# Replacements in a minibinder against a Paracoccaceae Hint domain protein

The starting design was a helical minibinder of 79 residues, modelled with its first and second helices against a Hedgehog/Intein (Hint) domain-containing protein from Paracoccaceae. All structures and effects on binding described here came from computation, not experiment.

Target sequence: MSQKTTGLEQTETEGTQVSLWGIVAGTEIMTLSGALPVEFLDAGDRVVTRDRGAVTLKRVFSQPVTSPLVKVACGALGHDRPDRPLFLLPRQKLLIRDWRARALYGAAQALVPVSKLIDGQYVTLTPARSLRLVTLEFDSAHVLYAGGVELEAPARVRA

Starting design: HLPLEKMSRKEIEKAYEELMNLLKQLIKESKGDLKKELTKRYKRAKKAFIEFYHNEKKREEFIKEFYKAEKLADKVLAQ

The two are predicted to dock like this:
């Protein structure tokens, strides 16, 4: 059964949930208080989004995980983005609004898993490692900023 | 355990995170005037940290707020 076409989402029962979305600790997220490492965010903080301006963060939690990461080199996505290297889960969707969206998807913009952007030079897969994953929950899906790169934060999964 | 004045920036950030997690737990467990006082220390420490994070010249101001919050947390834990 095909469940979803956007974002990370569990499909059937809580016991079959197959993926967890989150941001690697140390990643700076833009807020009304400026860019801050994701692990310093709290419920109630005002996070800057592309789609709705500042939105209120509803819940934050973290957990250790083991996962490969995709490294996005400084400037790899054009216009000096990201402004520093980013390390992202392979399924992390980025909002792509340049020639890649047209070339790959025939659209002015697209939400693209960062794994689809791997080119072996500027966007590369790194070996699995232990890391701290920070999950941000909002009432709806939003596009956040990390180093100027637009990241999808999916809607909270409702059980 | 080094005093904050001698810690690196990364060590201060870790200490800050640990204190704020403790304060959040104490706030959750508290009531009345104590909850208000803990919440005040939490908010002031966070504001001072954010300023320090974006401007190293704010380090001493942050350290003062950190120690005020830590002192209250220690007092609560001693009860």
């Amino acid at each position: 059964m095909s469940q979803k076409t956007t974002g990370l989402e569990q499909t059937e029962t809580e016991g079959t949930q197959v993926s967890l979305w989150g941001i690697v600790a140390g990643t700076e997220i833009m807020t009304l208080s400026g860019a801050l490492p994701v692990e310093f965010l709290d419920a109630g903080d005002r996070v800057v989004t592309r789609d709705r301006g500042a939105v209120t963060l509803k819940r934050v939690f973290s957990q250790p995980v083991t996962s490969p990461l995709v490294k996005v080199a400084c400037g790899a996505l054009g216009h000096d983005r990201p402004d520093r290297p980013l390390f992202l889960l392979p399924r992390q969707k980025l909002l792509i609004r340049d020639w890649r969206a047209r070339a790959l998807y025939g659209a002015a913009q697209a939400l693209v898993p960062v794994s689809k952007l791997i080119d072996g030079q500027y966007v590369t897969l790194t070996p699995a490692r232990s890391l701290r994953l920070v999950t941000l929950e909002f009432d709806s899906a939003h596009v956040l900023y990390a180093g100027g790169v637009e990241l999808e934060a999916p809607a909270r999964v409702r059980a | 355990h080094l005093p904050l004045e001698k810690m690196s920036r990364k060590e201060i950030e870790k200490a800050y995170e640990e204190l704020m997690n403790l304060l959040k737990q104490l706030i959750k467990e508290s009531k009345g005037d104590l909850k208000k006082e803990l919440t005040k220390r939490y908010k002031r420490a966070k504001k001072a940290f954010i300023e320090f994070y974006h401007n190293e010249k704010k380090r001493e101001e942050f350290i003062k707020e950190f120690y005020k919050a830590e002192k209250l947390a220690d007092k609560v834990l001693a009860q």

The binder's Glu13, Tyr16, Glu17 and Phe49 gathered around the target's Phe40, with Glu17 also forming a salt bridge to Arg132. The binder's Lys24, Tyr42 and Lys46 met an acidic loop residue of the target, Asp42. Further along helix 2, Ile50, Tyr53 and His54 covered the target's Glu28 and its stretch from Ser33 to Pro37.

A script chose the replacements, all in the binder. Each design was built from and compared with the best one so far, called the template.

## Arginine in place of Glu13, leucine in place of Phe49

Together, arginine at 13 and leucine at 49 weakened predicted binding. Arg13, in helix 1, kept the contact with the target's Phe40, reached Pro37 and formed a salt bridge with Glu39. Leu49 also touched Phe40, but the binder's Tyr16 and Glu17 lost it, and Tyr53 traded the target's Leu36 for Phe40. This rearranged packing may have outweighed the new charge pair, though neither replacement was tested alone.

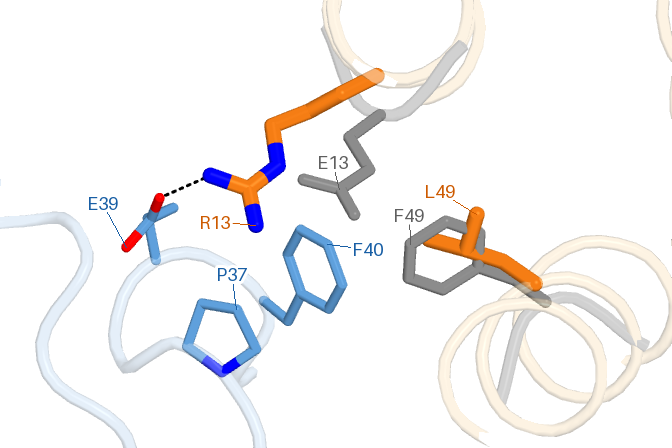
Arg13 and Leu49 near the target's Pro37, Glu39 and Phe40, with old side chains gray, new ones orange and target residues blue. In every panel, a dashed line is a polar contact in that particular model; the description keeps to bonds found in a majority of the models.

## Proline in place of Glu17

Proline at 17 made the binder a worse predicted partner for the target. It still touched the target's Phe40, which the binder's Tyr53 now reached too, but glutamate's packing on Glu39 and salt bridge to Arg132 were gone. Losing that charge pair probably hurt, and proline, lacking a backbone NH, may also have strained helix 1.

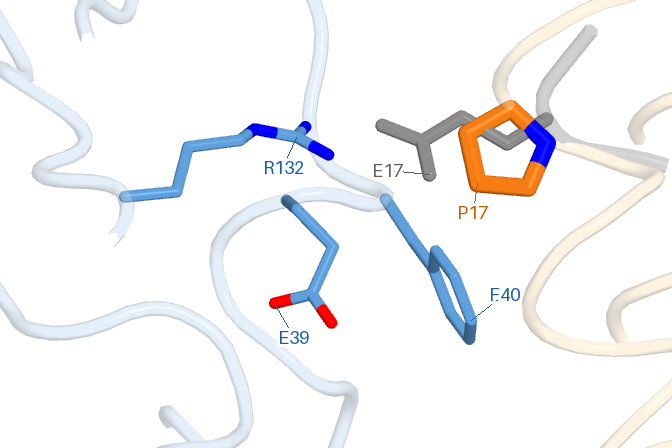
Proline in place of Glu17, with the target's Glu39, Phe40 and Arg132.

## Aspartate in place of Glu13, tryptophan in place of Tyr53

The computed effect of aspartate at 13 with tryptophan at 53 was strongly detrimental. The complex could not be modelled reliably, so the new contacts were unknown. In the template, Tyr53 hydrogen-bonded to the target's Glu28 and lay against Leu36 and Pro37. Tryptophan is larger and lacks the hydroxyl, while aspartate has less reach than glutamate toward the target's Phe40. Either could have been responsible.

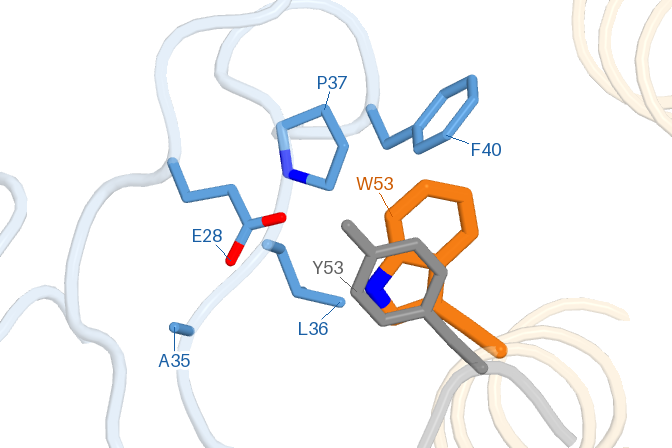
Tryptophan in place of Tyr53, with the target's Glu28, Leu36, Pro37 and Phe40.

## Phenylalanine in place of Tyr42

Phenylalanine at binder position 42, in helix 2, was predicted to improve binding. Removing the hydroxyl ended a hydrogen bond to the target's Asp42, which the ring now only grazed. Meanwhile the binder's Lys46 gained a hydrogen bond to the backbone of the target's Phe40. The hydroxyl may have contributed little beside an aspartate already paired with lysines. Phe42 was carried forward.

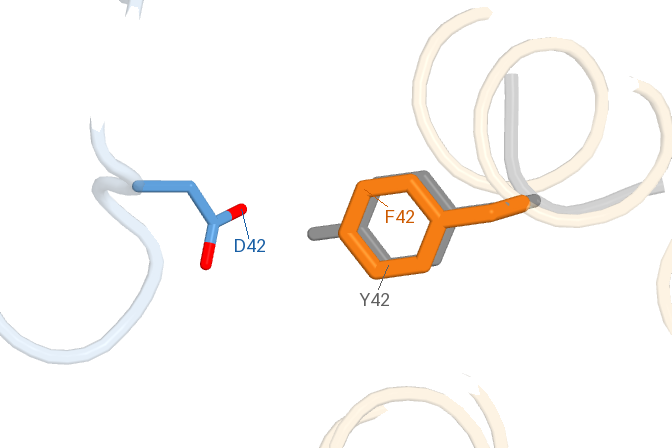
Phenylalanine in place of Tyr42, beside the target's Asp42.

## Tyrosine in place of Lys24 and Ile50

With tyrosines at 24 and 50, predicted affinity fell far below the template's, and no dependable placement on the target emerged. Lys24, in helix 1, had formed a salt bridge with the target's Asp42, while Ile50, in helix 2, had rested on Ser33 and Leu36. Bulky rings might have crowded either site, but their effects could not be separated.

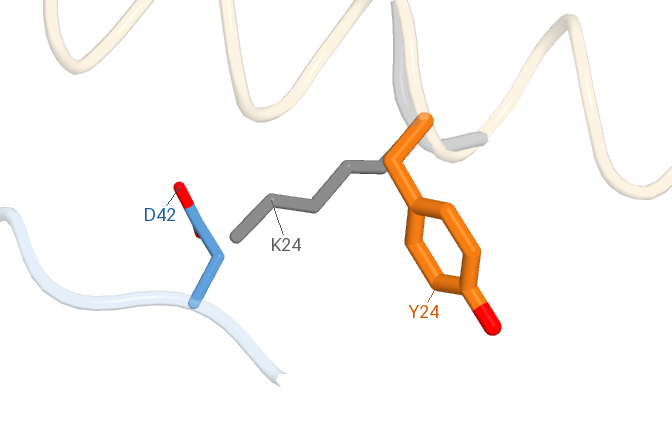
Tyrosine in place of Lys24 near the target's Asp42, with the variant laid onto the template's pose.

## Methionine in place of Glu13, tyrosine in place of Phe66

Methionine at 13 and tyrosine at 66 strengthened modelled binding. Met13 packed against the target's Phe40, as glutamate had, and position 66, in helix 3, made no lasting target contact before or after. The binder's Lys46 lost its backbone hydrogen bond. A flexible, nonpolar side chain plausibly suited the Phe40 ring better than a carboxylate, but an indirect effect of Tyr66 could not be excluded. Both replacements entered the template.

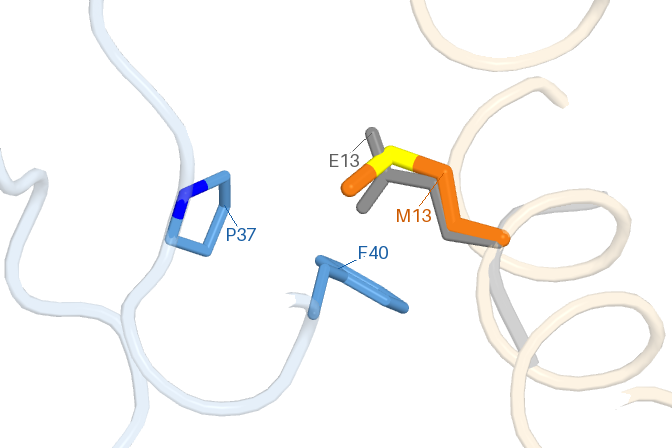
Methionine in place of Glu13, with the target's Pro37 and Phe40.

## Lysine in place of Arg9

With lysine at 9, the binder was expected to bind about as well as before. Neither side chain made sustained contact with the target from this helix 1 position, and the positive charge was preserved, which probably explained the indifference. The template kept Arg9.

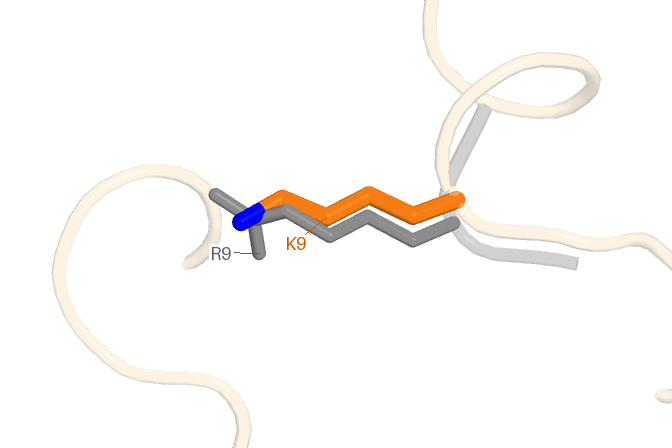
Lysine in place of Arg9, with no target residue close enough to be drawn.

## Lysine in place of Met20

The predicted effect of lysine at 20 was favorable. Methionine had made no stable target contact from this part of helix 1, whereas lysine packed against the target's Phe40 and Asp42 and formed a salt bridge with the latter. Its hydrocarbon stem and charged tip seemed well matched to an aromatic ring beside an acid.

Nearby, the binder's Lys46 recovered its hydrogen bond to the Phe40 backbone, while Glu17 and Phe42 gained packing on the target's Glu39 and Asp42, respectively. Lys20 was carried forward.

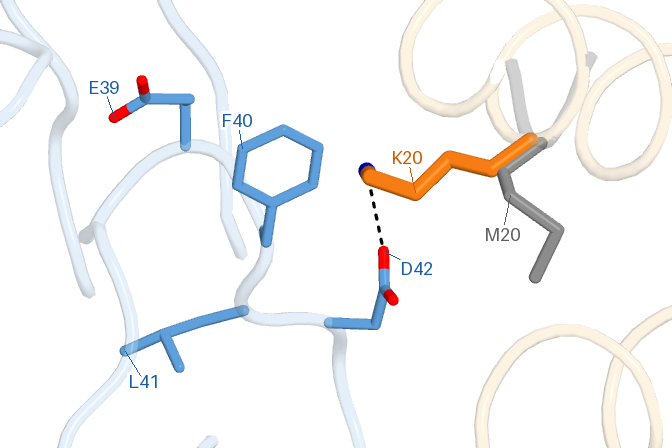
Lysine in place of Met20, with the target's Glu39, Phe40, Leu41 and Asp42.

## Asparagine in place of Lys24

Asparagine at 24 made essentially no difference to computed binding. A hydrogen bond to the target's Asp42 took over from the salt bridge. With the binder's Lys20 and Lys46 already pairing with that aspartate, a neutral donor was apparently enough here. The template kept Lys24.

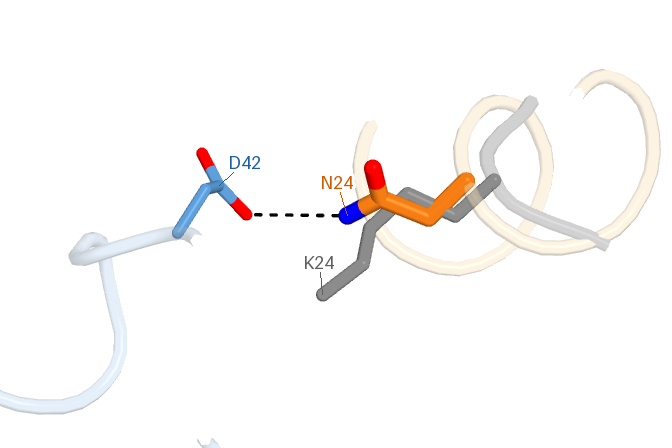
Asparagine in place of Lys24, beside the target's Asp42.

## Glutamine in place of Glu17, asparagine in place of Lys46

Glutamine at 17 with asparagine at 46 lowered predicted affinity relative to the template. Gln17 removed a like-charge approach to the target's Glu39, but gave up packing there and the salt bridge to Arg132, retaining only Phe40. Asn46, in helix 2, just brushed the target's Asp42, losing lysine's salt bridges to Asp42 and Asp45 and its hydrogen bond to the Phe40 backbone.

The binder's Lys20 took over that hydrogen bond but stopped packing on Phe40, and its Phe42 stopped packing on Asp42. Lost charge pairing at either replaced position could have explained the decline.

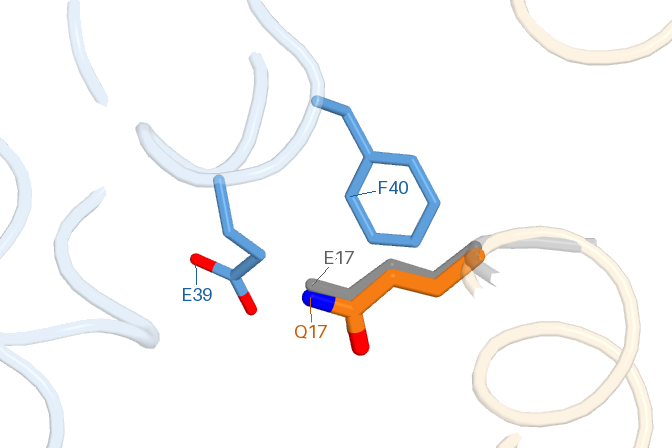
Glutamine in place of Glu17 near the target's Glu39 and Phe40, with the old binder laid onto the new pose.

## Valine in place of Lys46

Valine at 46 greatly weakened predicted binding. Short and uncharged, it made no persistent contact where lysine had linked the target's Asp42, Asp45 and Phe40 backbone. The binder's Lys20 again traded packing on Phe40 for the backbone hydrogen bond, and its Glu17 and Phe42 lost packing on Glu39 and Asp42, respectively. Lys46 thus appeared to support its neighbors' contacts as well as its own.

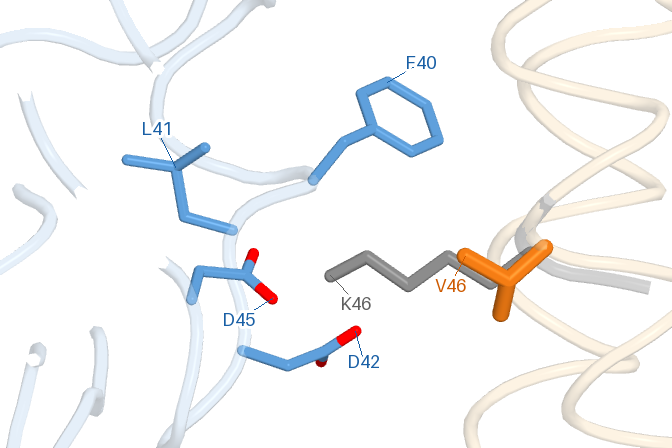
Valine in place of Lys46, with the target's Phe40, Leu41, Asp42 and Asp45.

## Threonine in place of Lys46

Threonine at 46 made the binder a far worse predicted partner, and its position on the target was too uncertain to assign contacts. Threonine can donate a hydrogen bond, but it probably lacked the reach and charge that lysine brought to the target's Asp42 and Asp45.

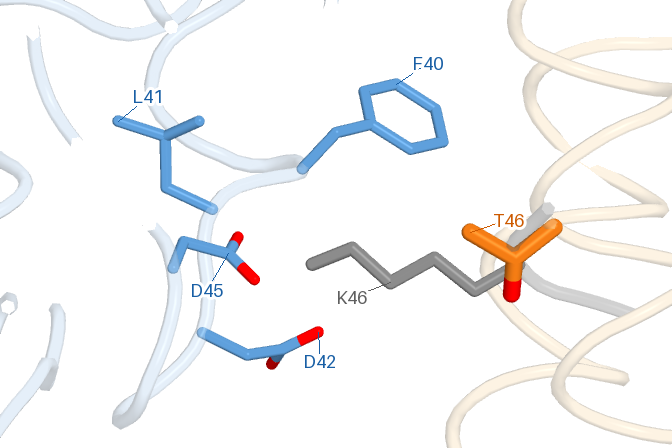
Threonine in place of Lys46, with the target's Phe40, Leu41, Asp42 and Asp45.

## Lysine in place of Met13, tryptophan in place of Phe42

The modelled effect of lysine at 13 with tryptophan at 42 was severely detrimental. Lys13 still packed on the target's Phe40, and Trp42 on its Asp42. The losses lay elsewhere: the binder's Glu17 no longer packed on Glu39, Lys20 left Phe40, and Lys46 lost its backbone hydrogen bond. The added charge or the larger ring may have shifted the fit, but the contacts did not reveal which.

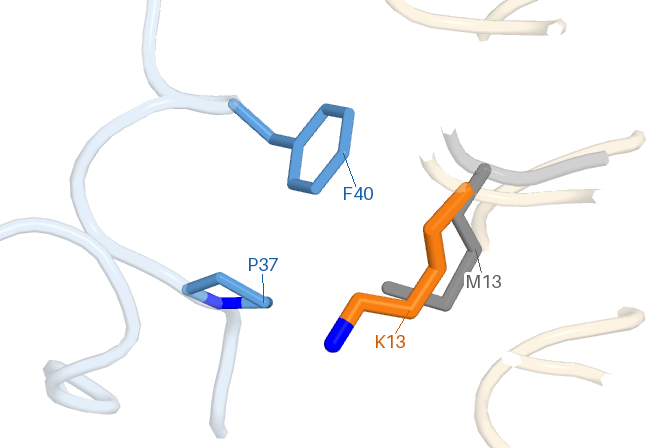
Lysine in place of Met13, with the target's Pro37 and Phe40.

## Isoleucine in place of Lys46

Isoleucine at 46 was predicted to impair binding sharply. It made only glancing contact with the target's Asp42 and none of lysine's polar interactions. As with valine, the binder's Lys20 switched to the Phe40 backbone and its Phe42 lost packing on Asp42. Extra hydrophobic bulk seemed no substitute for a positive charge at this acidic patch.

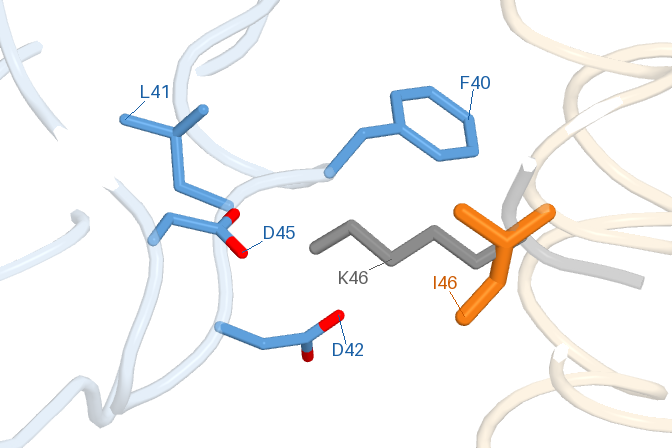
Isoleucine in place of Lys46, with the target's Phe40, Leu41, Asp42 and Asp45.

## Leucine in place of Tyr53

With leucine at 53, computed affinity dropped well below the template's. Leucine lost the hydrogen bond and packing with the target's Glu28 and scarcely reached Leu36 and Pro37. The binder's Glu17 also lost packing on Glu39. This site in helix 2 probably favored tyrosine's particular combination of a flat ring and a polar tip.

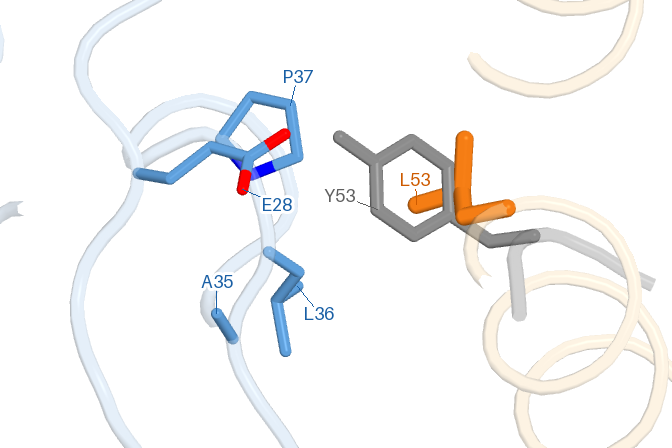
Leucine in place of Tyr53, with the target's Glu28, Ala35, Leu36 and Pro37.

## Tyrosine in place of Phe49

Tyrosine at 49 weakened predicted binding by a large margin. The ring still packed on the target's Phe40, but the binder's Glu17 and Phe42 lost packing on Glu39 and Asp42, respectively, and Lys46 lost its backbone hydrogen bond. The added hydroxyl may have been hard to accommodate in a snug, nonpolar spot, although no direct contact explained the size of the effect.

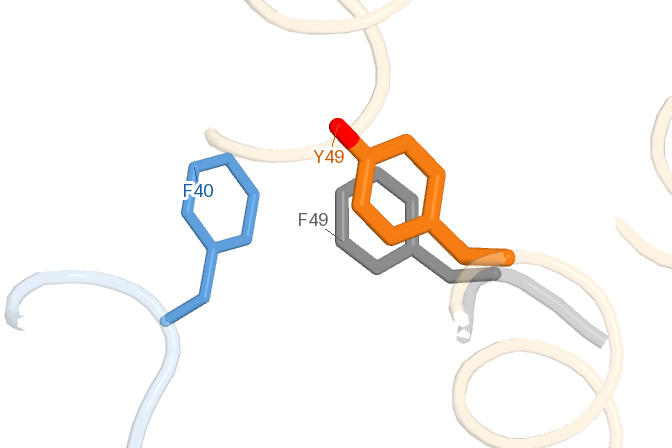
Tyrosine in place of Phe49, beside the target's Phe40.

## The best design and what the target favored

The best design carried methionine in place of Glu13, lysine in place of Met20, phenylalanine in place of Tyr42 and tyrosine in place of Phe66. Its interface was modelled with confidence, and it was predicted to bind far better than the starting design.

Final sequence: HLPLEKMSRKEIMKAYEELKNLLKQLIKESKGDLKKELTKRFKRAKKAFIEFYHNEKKREEFIKEYYKAEKLADKVLAQ

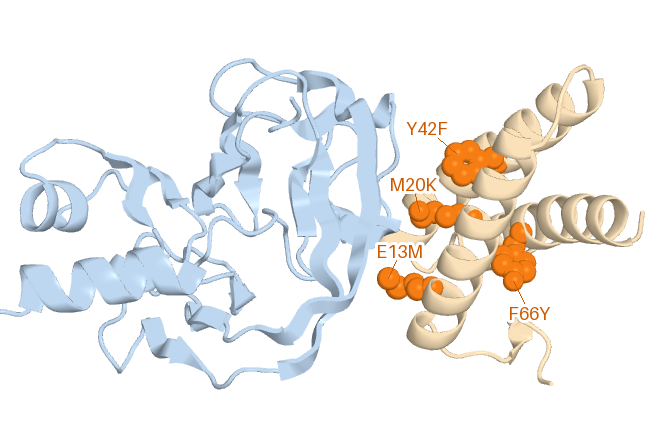
The final complex, with the target pale blue, the binder pale orange and side chains that differ from the start as orange spheres.

Around the target's Phe40, the predictions favored close packing from the binder's Met13, Tyr16, Glu17, Lys20 and Phe49, with Glu17 also pairing with the target's Arg132. Methionine at 13 was supported only together with Tyr66.

At the target's Asp42 and Asp45, they favored long, positively charged side chains: lysine at binder position 46 above all, and another at 20 reaching Asp42. Position 24 accepted lysine or asparagine, and phenylalanine did better than tyrosine at 42. Over the target's Glu28, Leu36 and Pro37, they favored Tyr53, with Ile50 and His54 covering the adjoining surface.

The predictions argued against short or branched neutral residues at binder position 46, proline at 17, leucine at 53 and tyrosine at 49. Larger aromatics at 24, 42, 50 and 53 also warranted caution, although each appeared only alongside another replacement.